# A nanobody against a PadR family transcriptional regulator

The target is a PadR family transcriptional regulator from Nonomuraea.

Target sequence: MLPFVLLALAEAPMHGYVLAARMADLSFRRAAEDPSVVYRVLRQLAADDMVTDEWVLGDDAPPRRTYRLTPSGEAYLHERAADLRRQARRIEVFLDRYRQLFPHETAADSTSRRTREPRTPDGRKASG

Starting nanobody, numbered sequentially along its chain: QVQLVESGGGLVQAGGSLRLSCAASGFPYNVKMMRWYRQAPGKEREWVAAILVSEGSAYYADSVKGRFTISRDNAKNTVYLQMNSLKPEDTAVYYCNVISAESDDGGRSYWGQGTQVTVSA

Modelled complex:
Amino acid sequence: MLPFVLLALAEAPMHGYVLAARMADLSFRRAAEDPSVVYRVLRQLAADDMVTDEWVLGDDAPPRRTYRLTPSGEAYLHERAADLRRQARRIEVFLDRYRQLFPHETAADSTSRRTREPRTPDGRKASG
Amino acid sequence: QVQLVESGGGLVQAGGSLRLSCAASGFPYNVKMMRWYRQAPGKEREWVAAILVSEGSAYYADSVKGRFTISRDNAKNTVYLQMNSLKPEDTAVYYCNVISAESDDGGRSYWGQGTQVTVSA
């Protein structure tokens, strides 16, 4: 979740409640179940000089705390992006080998329960 | 046991150079980023430079661009700050900082004790 908070703030400064909503929309279960998780991440990032915050007066709303990425926070975002690229490559290697060893156990779908009926051998396999 | 040991500080005349070192050891996690900060008397601590472990990319505060160079020795897990064309305004205690993290969690921040740099007019 932390890299995605940094990424969102690289797009624009934003309020903590907007960040919490974005993390929930990205299907981070921890953020969807408990929005305070995002505020804990923001507090940690602020303590490490990765973000700053300020009170911003809205036109038609009470002042709210807006978070902004620091130069050091932007540097850290680049490092976390490189880490995620390496992780993605490792995951792809695992899934490729898994599919080679178990071509009938497609990881994306486990709804295939019928196995005994005759079927046209269609050879075009790897449908997915 | 985590240890950060800065060295290389001292007194230098304006226009001179110093090279700071920070030896890092004892981290249970991979080091992700190493940074230099400085704090002048009566001022807030300010970021000076960072180096990324993954690709070696370096980033600088505007006030030091072109004069300071951060570099790293991967074999020794040591970071350097080469400071050239020093100005009296560069006088401060310089702190090494290391971000160490697991891949799935936020990092831990570790600070050194600081080394004094004094630039005389």

All structures and outcomes here are computed predictions, not laboratory measurements.

## CDR3 near the target's Tyr76 and Leu2

Would ordering A101L give a better binder than the starting one? Ala101, in the binder's CDR3, only grazes the target's Tyr76. No, it is predicted to give a worse one. The mutant cannot be placed on the target with confidence, perhaps because this spot has too little room for leucine. The starting design remains the parent sequence, the best so far and the basis of the next mutant.

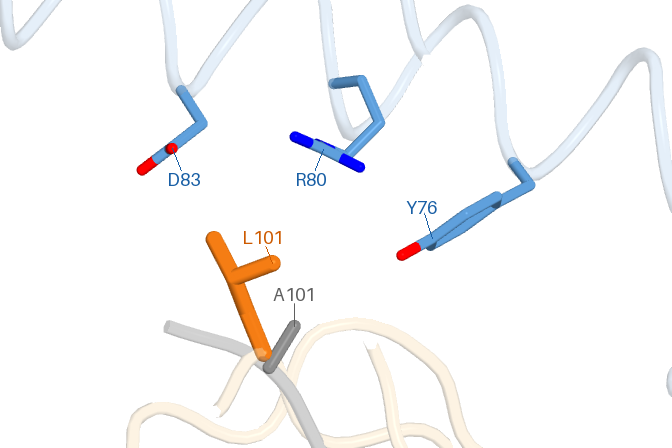
A101L near the target's Tyr76, Arg80 and Asp83, with the old side chain gray, the new one orange and target residues blue. In every panel, a dashed line is a polar contact in that particular model; a bond that most other predictions lack is treated as absent in the text.

Does I99L strengthen, weaken or preserve binding? The binder's Ile99, also in CDR3, rests against the target's Met50 and Tyr76. It weakens binding, by this estimate, and is dropped. No reliable bound structure emerges. Leucine is as large and hydrophobic as isoleucine but branches farther from the backbone, so shape probably matters here.

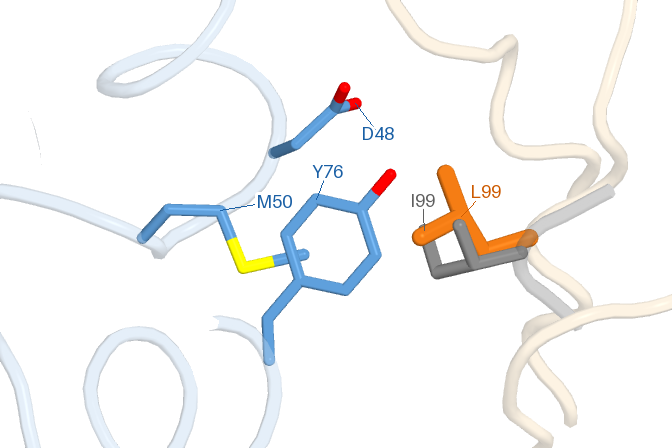
I99L beside the target's Asp48, Met50 and Tyr76.

Is G106S worth making? Gly106 in CDR3 brushes the target's Leu2 and Gln44. Probably, yes: a gain in binding is predicted, and Ser106 enters the parent sequence. The serine makes no lasting contact with the target, so contacts do not explain the gain. Replacing a flexible glycine may help the loop hold its shape.

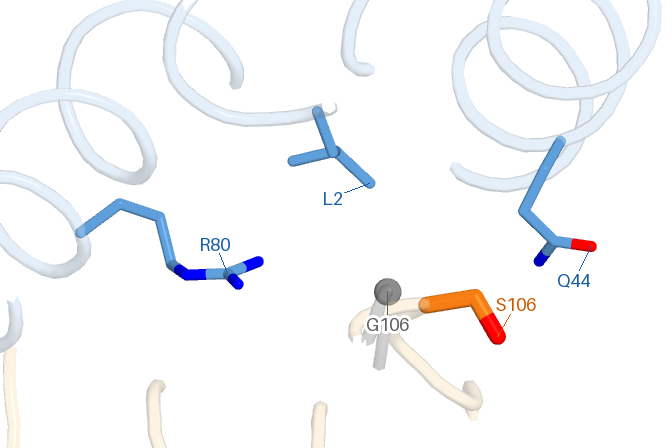
G106S near the target's Leu2, Gln44 and Arg80.

## The CDR loops across the target's surface

What is the call on L52M with D105Y: keep, cut or indifferent? The binder's Leu52, in CDR2, lies against the target's Ala75, His78 and Glu79, while Asp105 in CDR3 now forms a salt bridge with the target's Arg80. Cut, because predicted binding worsens sharply. The mutant's position on the target is uncertain. Tyrosine cannot supply the charge for that bridge, and methionine may fit the helix less snugly, but the two effects cannot be separated.

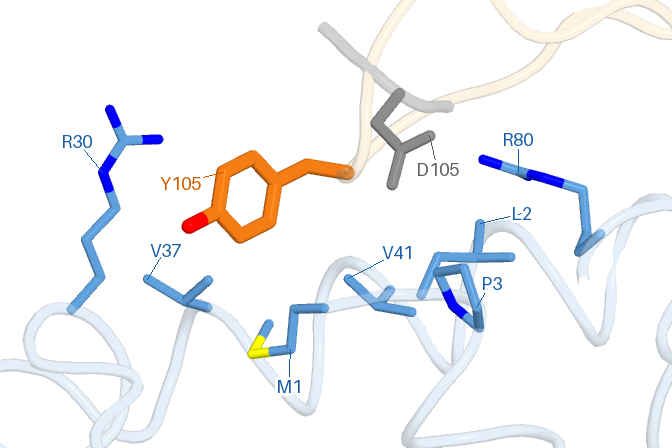
D105Y, laid onto the parent's pose, near target residues including Met1, Leu2, Pro3 and Arg80.

True or false: I99E with S106V makes a weaker binder? The binder's Ile99 sits against the target's Met50 and Tyr76, and Ser106 has no regular partner. True, it is predicted to become far weaker, and the pair is discarded. The nanobody is modelled in a different pose, with Glu99 forming a salt bridge to the target's Arg64 and Val106 touching its Pro35 and Tyr39. A charge facing the original hydrophobic patch is a plausible cause, although the valine may contribute.

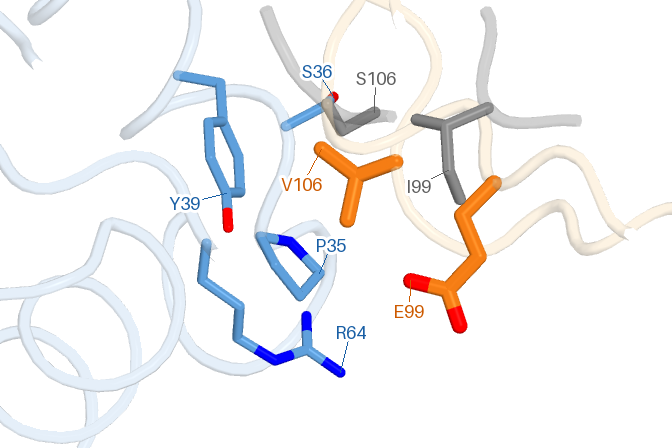
I99E and S106V, with the two binders superimposed, near the target's Pro35, Ser36, Tyr39 and Arg64.

How do R35P and S54Y together affect the bound state? Arg35 in the binder's CDR1 hydrogen-bonds to the target's Ser72 and the backbone of its Asp48. Ser54 in CDR2 bonds to the target's Glu79 through both backbone and side chain. The modelled bound state is greatly destabilised, so the parent sequence stands. No dependable pose is found. Proline cannot donate arginine's hydrogen bonds and may distort the strand, while tyrosine may be too bulky beside Glu79. Either could be responsible.

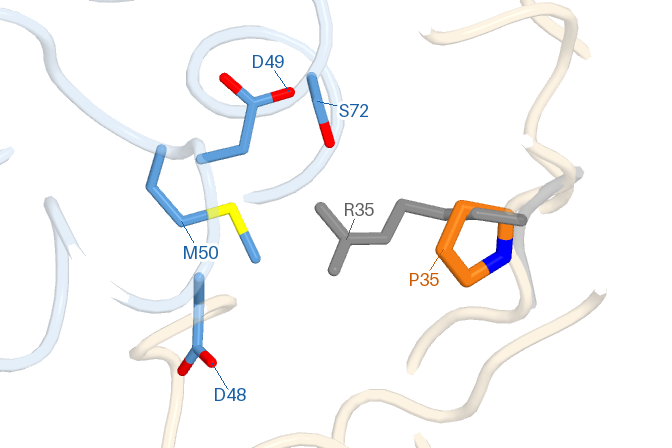
R35P, laid onto the parent's pose, near the target's Asp48, Asp49, Met50 and Ser72.

Would ordering S57R give a better binder? Ser57 in CDR2 has no consistent contact with the target. No, the prediction is for an equivalent binder, and serine stays. Arginine finds no partner either, which probably explains the result. Elsewhere, the backbone of the binder's Asp104 gains a hydrogen bond to the target's Arg80, and the binder's Lys32 slips away from the target's Glu79.

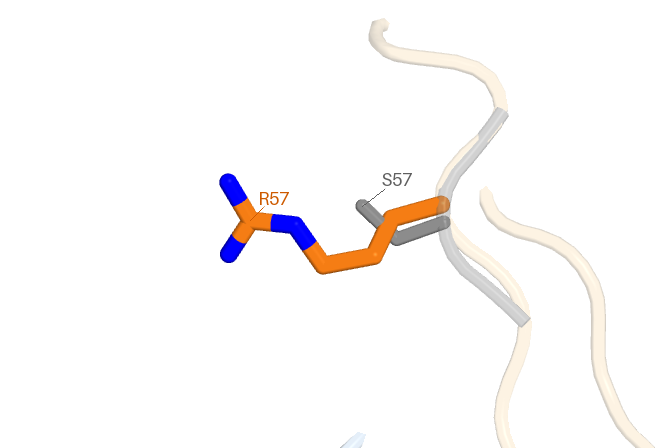
S57R, with no target residue close enough to be drawn.

## CDR3 around the target's Gln44 and Asp48

Does G107Y strengthen, weaken or preserve binding? The binder's Gly107 makes a backbone hydrogen bond to the target's Gln44. It strengthens binding, by this estimate, and joins the parent sequence.

Tyr107 keeps that bond and nestles among the target's Leu2, Gln44, Leu45, Asp48, Met50 and Tyr76. It adds hydrogen bonds to Asp48 and the backbone of Gln44, and the binder's Ser109 now bonds to Asp48 too. Tyrosine seems well suited to this mixed pocket, with a ring to cover hydrophobic surface that glycine left bare and a hydroxyl for the polar groups.

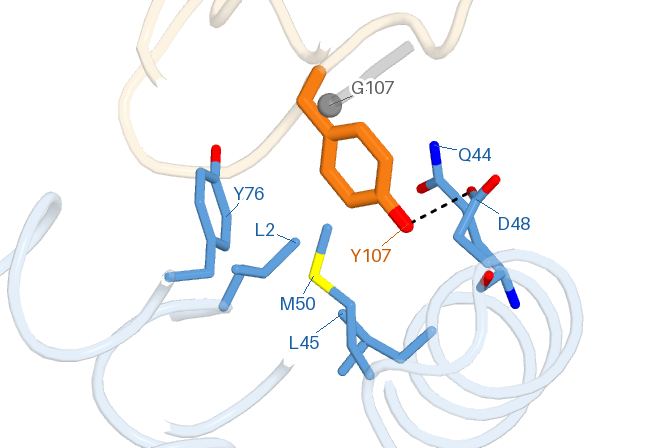
G107Y among the target's Leu2, Gln44, Leu45, Asp48, Met50 and Tyr76.

Is S109A worth making? It replaces the CDR3 serine that hydrogen-bonds to the target's Asp48. Not for binding, since essentially no change is expected, and Ser109 is retained. Alanine loses the bond and only skims Asp48. That bond seems to be worth little, which suggests that the previous gain comes mainly from the tyrosine itself.

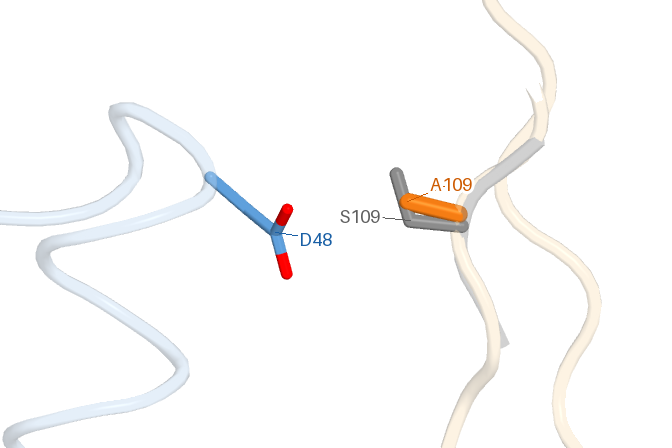
S109A beside the target's Asp48.

Should Y59N with Y107S be kept or cut, or does it make no difference? Tyr59 in the binder's CDR2 leans on the target's Ala75 and His78, and Tyr107 fills the pocket by the target's Gln44 and Asp48. Cut, as predicted binding falls steeply. The model no longer settles on a convincing complex. Swapping both rings for small polar side chains probably gives up too much buried surface, though each one's share is unknown.

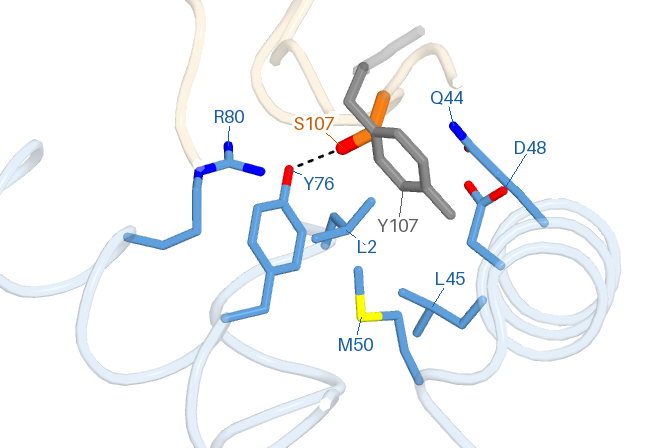
Y107S among the target's Leu2, Gln44, Leu45, Asp48, Met50, Tyr76 and Arg80.

## Along the target's His78 helix and N-terminus

True or false: L52T with D104F makes a weaker binder? The binder's Leu52 touches the target's Ala75, His78 and Glu79, and Asp104 in CDR3 is at this stage salt-bridged to the target's Arg80. False, it is predicted to become stronger, and both substitutions pass into the parent sequence.

Phe104 lies against the target's Pro3, Phe4 and Leu84, and its backbone hydrogen-bonds to Arg80. The smaller Thr52 touches only Glu79. Nearby in CDR2, Ser54 gains a hydrogen bond to the target's Arg86, and Glu55 meets the target's Ala82. Covering a hydrophobic patch may be worth more than an exposed salt bridge, and threonine may let CDR2 sit closer. Neither substitution is tested alone, so the credit belongs to the pair.

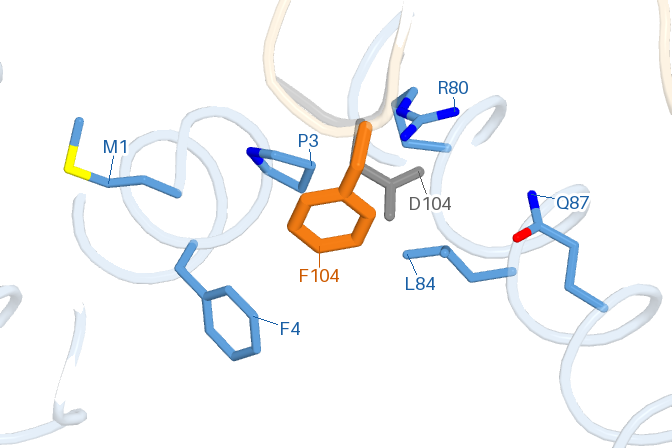
D104F near the target's Met1, Pro3, Phe4, Arg80, Leu84 and Gln87.

How does S57R affect the bound state of this new parent sequence? The binder's Ser57 still has no steady partner. The predicted bound state is practically unaltered, and the substitution is left out. Arginine again makes no sustained contact, as would be expected at the edge of an interface.

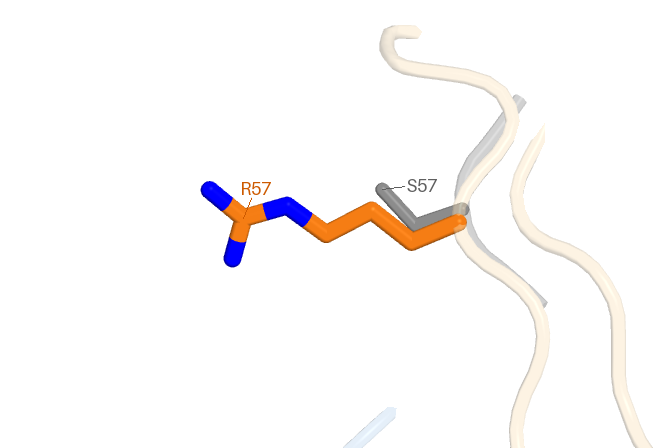
S57R on the updated parent sequence, with no target residue near enough to be drawn.

Would ordering M33L together with S57R give a better binder? Met33 in CDR1 contacts the target's Met50, Ala75 and Tyr76, while Ser57 stays clear of the target. No, an equivalent one is predicted, so neither is adopted.

Leu33 keeps Ala75 but trades Met50 and Tyr76 for the target's Ser72. Arg57 now touches and hydrogen-bonds to the target's His78. The binder's Lys32 reaches the target's Tyr76 but also nears the like charge of its Arg80, and the binder's Ser54 and Glu55 lose their contacts with the target's Arg86 and Ala82, respectively. These and other shifts appear to cancel.

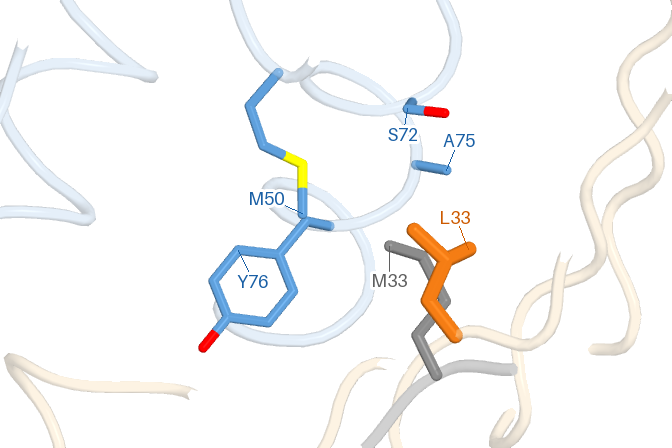
M33L beside the target's Met50, Ser72, Ala75 and Tyr76.

Does Y59N with D105S strengthen, weaken or preserve binding? The binder's Tyr59 covers the target's Ala75 and His78. Its Asp105 now rests on the target's Met1 and hydrogen-bonds to the backbone of Met1 and Leu2. The pair weakens binding, by this estimate, and is set aside.

Asn59 scarcely reaches Ala75, and Ser105 keeps only the bond to Met1. The binder's Met33 also drifts from the target's Ala75 and Tyr76 toward its Ser72. Both new side chains are smaller, and either may loosen the fit. The loss is milder than when Y59N accompanied Y107S, which hints that Tyr107 matters, although the parent sequences differ.

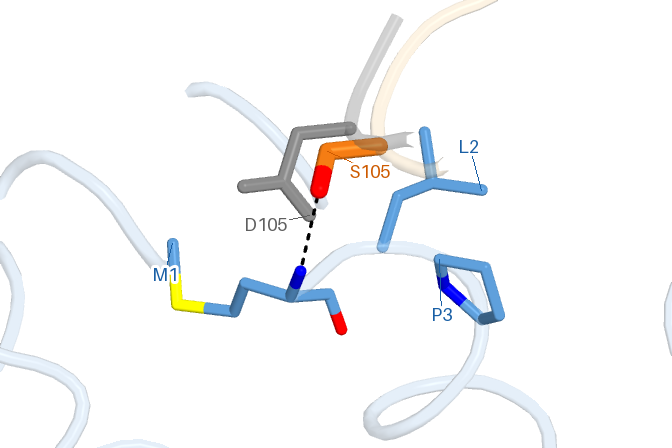
D105S near the target's Met1, Leu2 and Pro3.

Is V53I worth making? Val53 in CDR2 hydrogen-bonds through its backbone to the target's Glu79. Not for binding, which is expected to stay about the same, so valine remains. Isoleucine makes the same bond, and a backbone contact probably has little use for an extra carbon in the side chain.

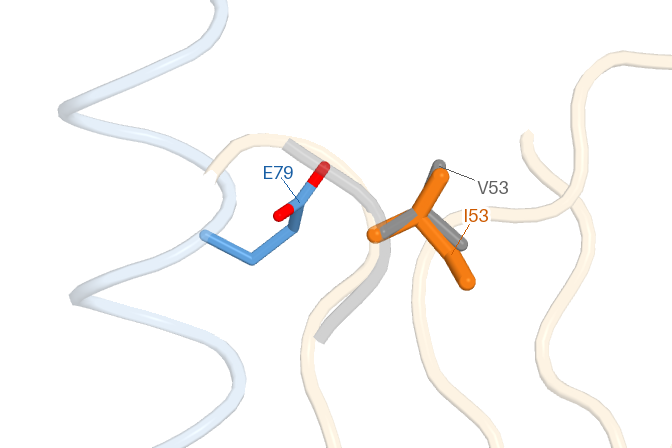
V53I beside the target's Glu79.

What is the call on E55A: keep, cut or indifferent? The binder's Glu55 touches the target's Ala82 and forms a salt bridge with its Arg85. Indifferent, since predicted binding is flat, and the parent sequence is unchanged. Alanine gives up both contacts and only brushes the target's Glu79, while the binder's Tyr107 loses its bond to the backbone of the target's Gln44. The bridge probably adds little because water competes for exposed charges.

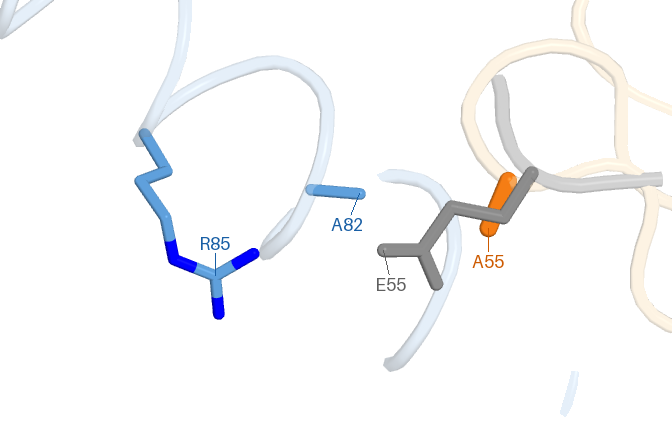
E55A near the target's Ala82 and Arg85.

## The whole interface

The best design carries L52T, D104F, G106S and G107Y. It is predicted to bind far better than the starting nanobody, with moderate confidence in the modelled interface.

Final sequence: QVQLVESGGGLVQAGGSLRLSCAASGFPYNVKMMRWYRQAPGKEREWVAAITVSEGSAYYADSVKGRFTISRDNAKNTVYLQMNSLKPEDTAVYYCNVISAESFDSYRSYWGQGTQVTVSA

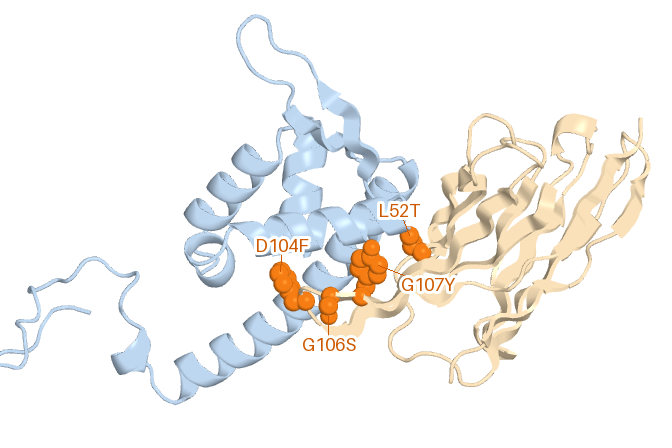
The final complex, with the target pale blue, the binder pale orange and the side chains that differ from the start as orange spheres.

The predictions favor a CDR3 that covers the target's hydrophobic surfaces. That means tyrosine at binder position 107, by the target's Leu2, Gln44, Leu45, Asp48 and Tyr76, and isoleucine at 99, against its Met50 and Tyr76. They also favor serine over glycine at 106, and phenylalanine at 104, against the target's Pro3, Phe4 and Leu84, paired with threonine at 52 in CDR2.

Around these, the binder's Arg35 and Ser54 supply hydrogen bonds to the target's Asp48, Ser72 and Glu79. Its Tyr59 covers the target's Ala75 and His78, and its Asp105 holds the target's N-terminus. All seem worth keeping, though they are changed only in pairs. Lys32, Tyr37 and Trp47 of the binder also contact the target but are untested.

Binder positions 53, 55, 57 and 109 tolerate the substitutions tried without predicted gain, as does 33 alongside S57R. The predictions argue against leucine at 99 or 101 and, less directly, against a charge at 99, proline at 35, or small polar side chains in place of the tyrosines at 59 and 107.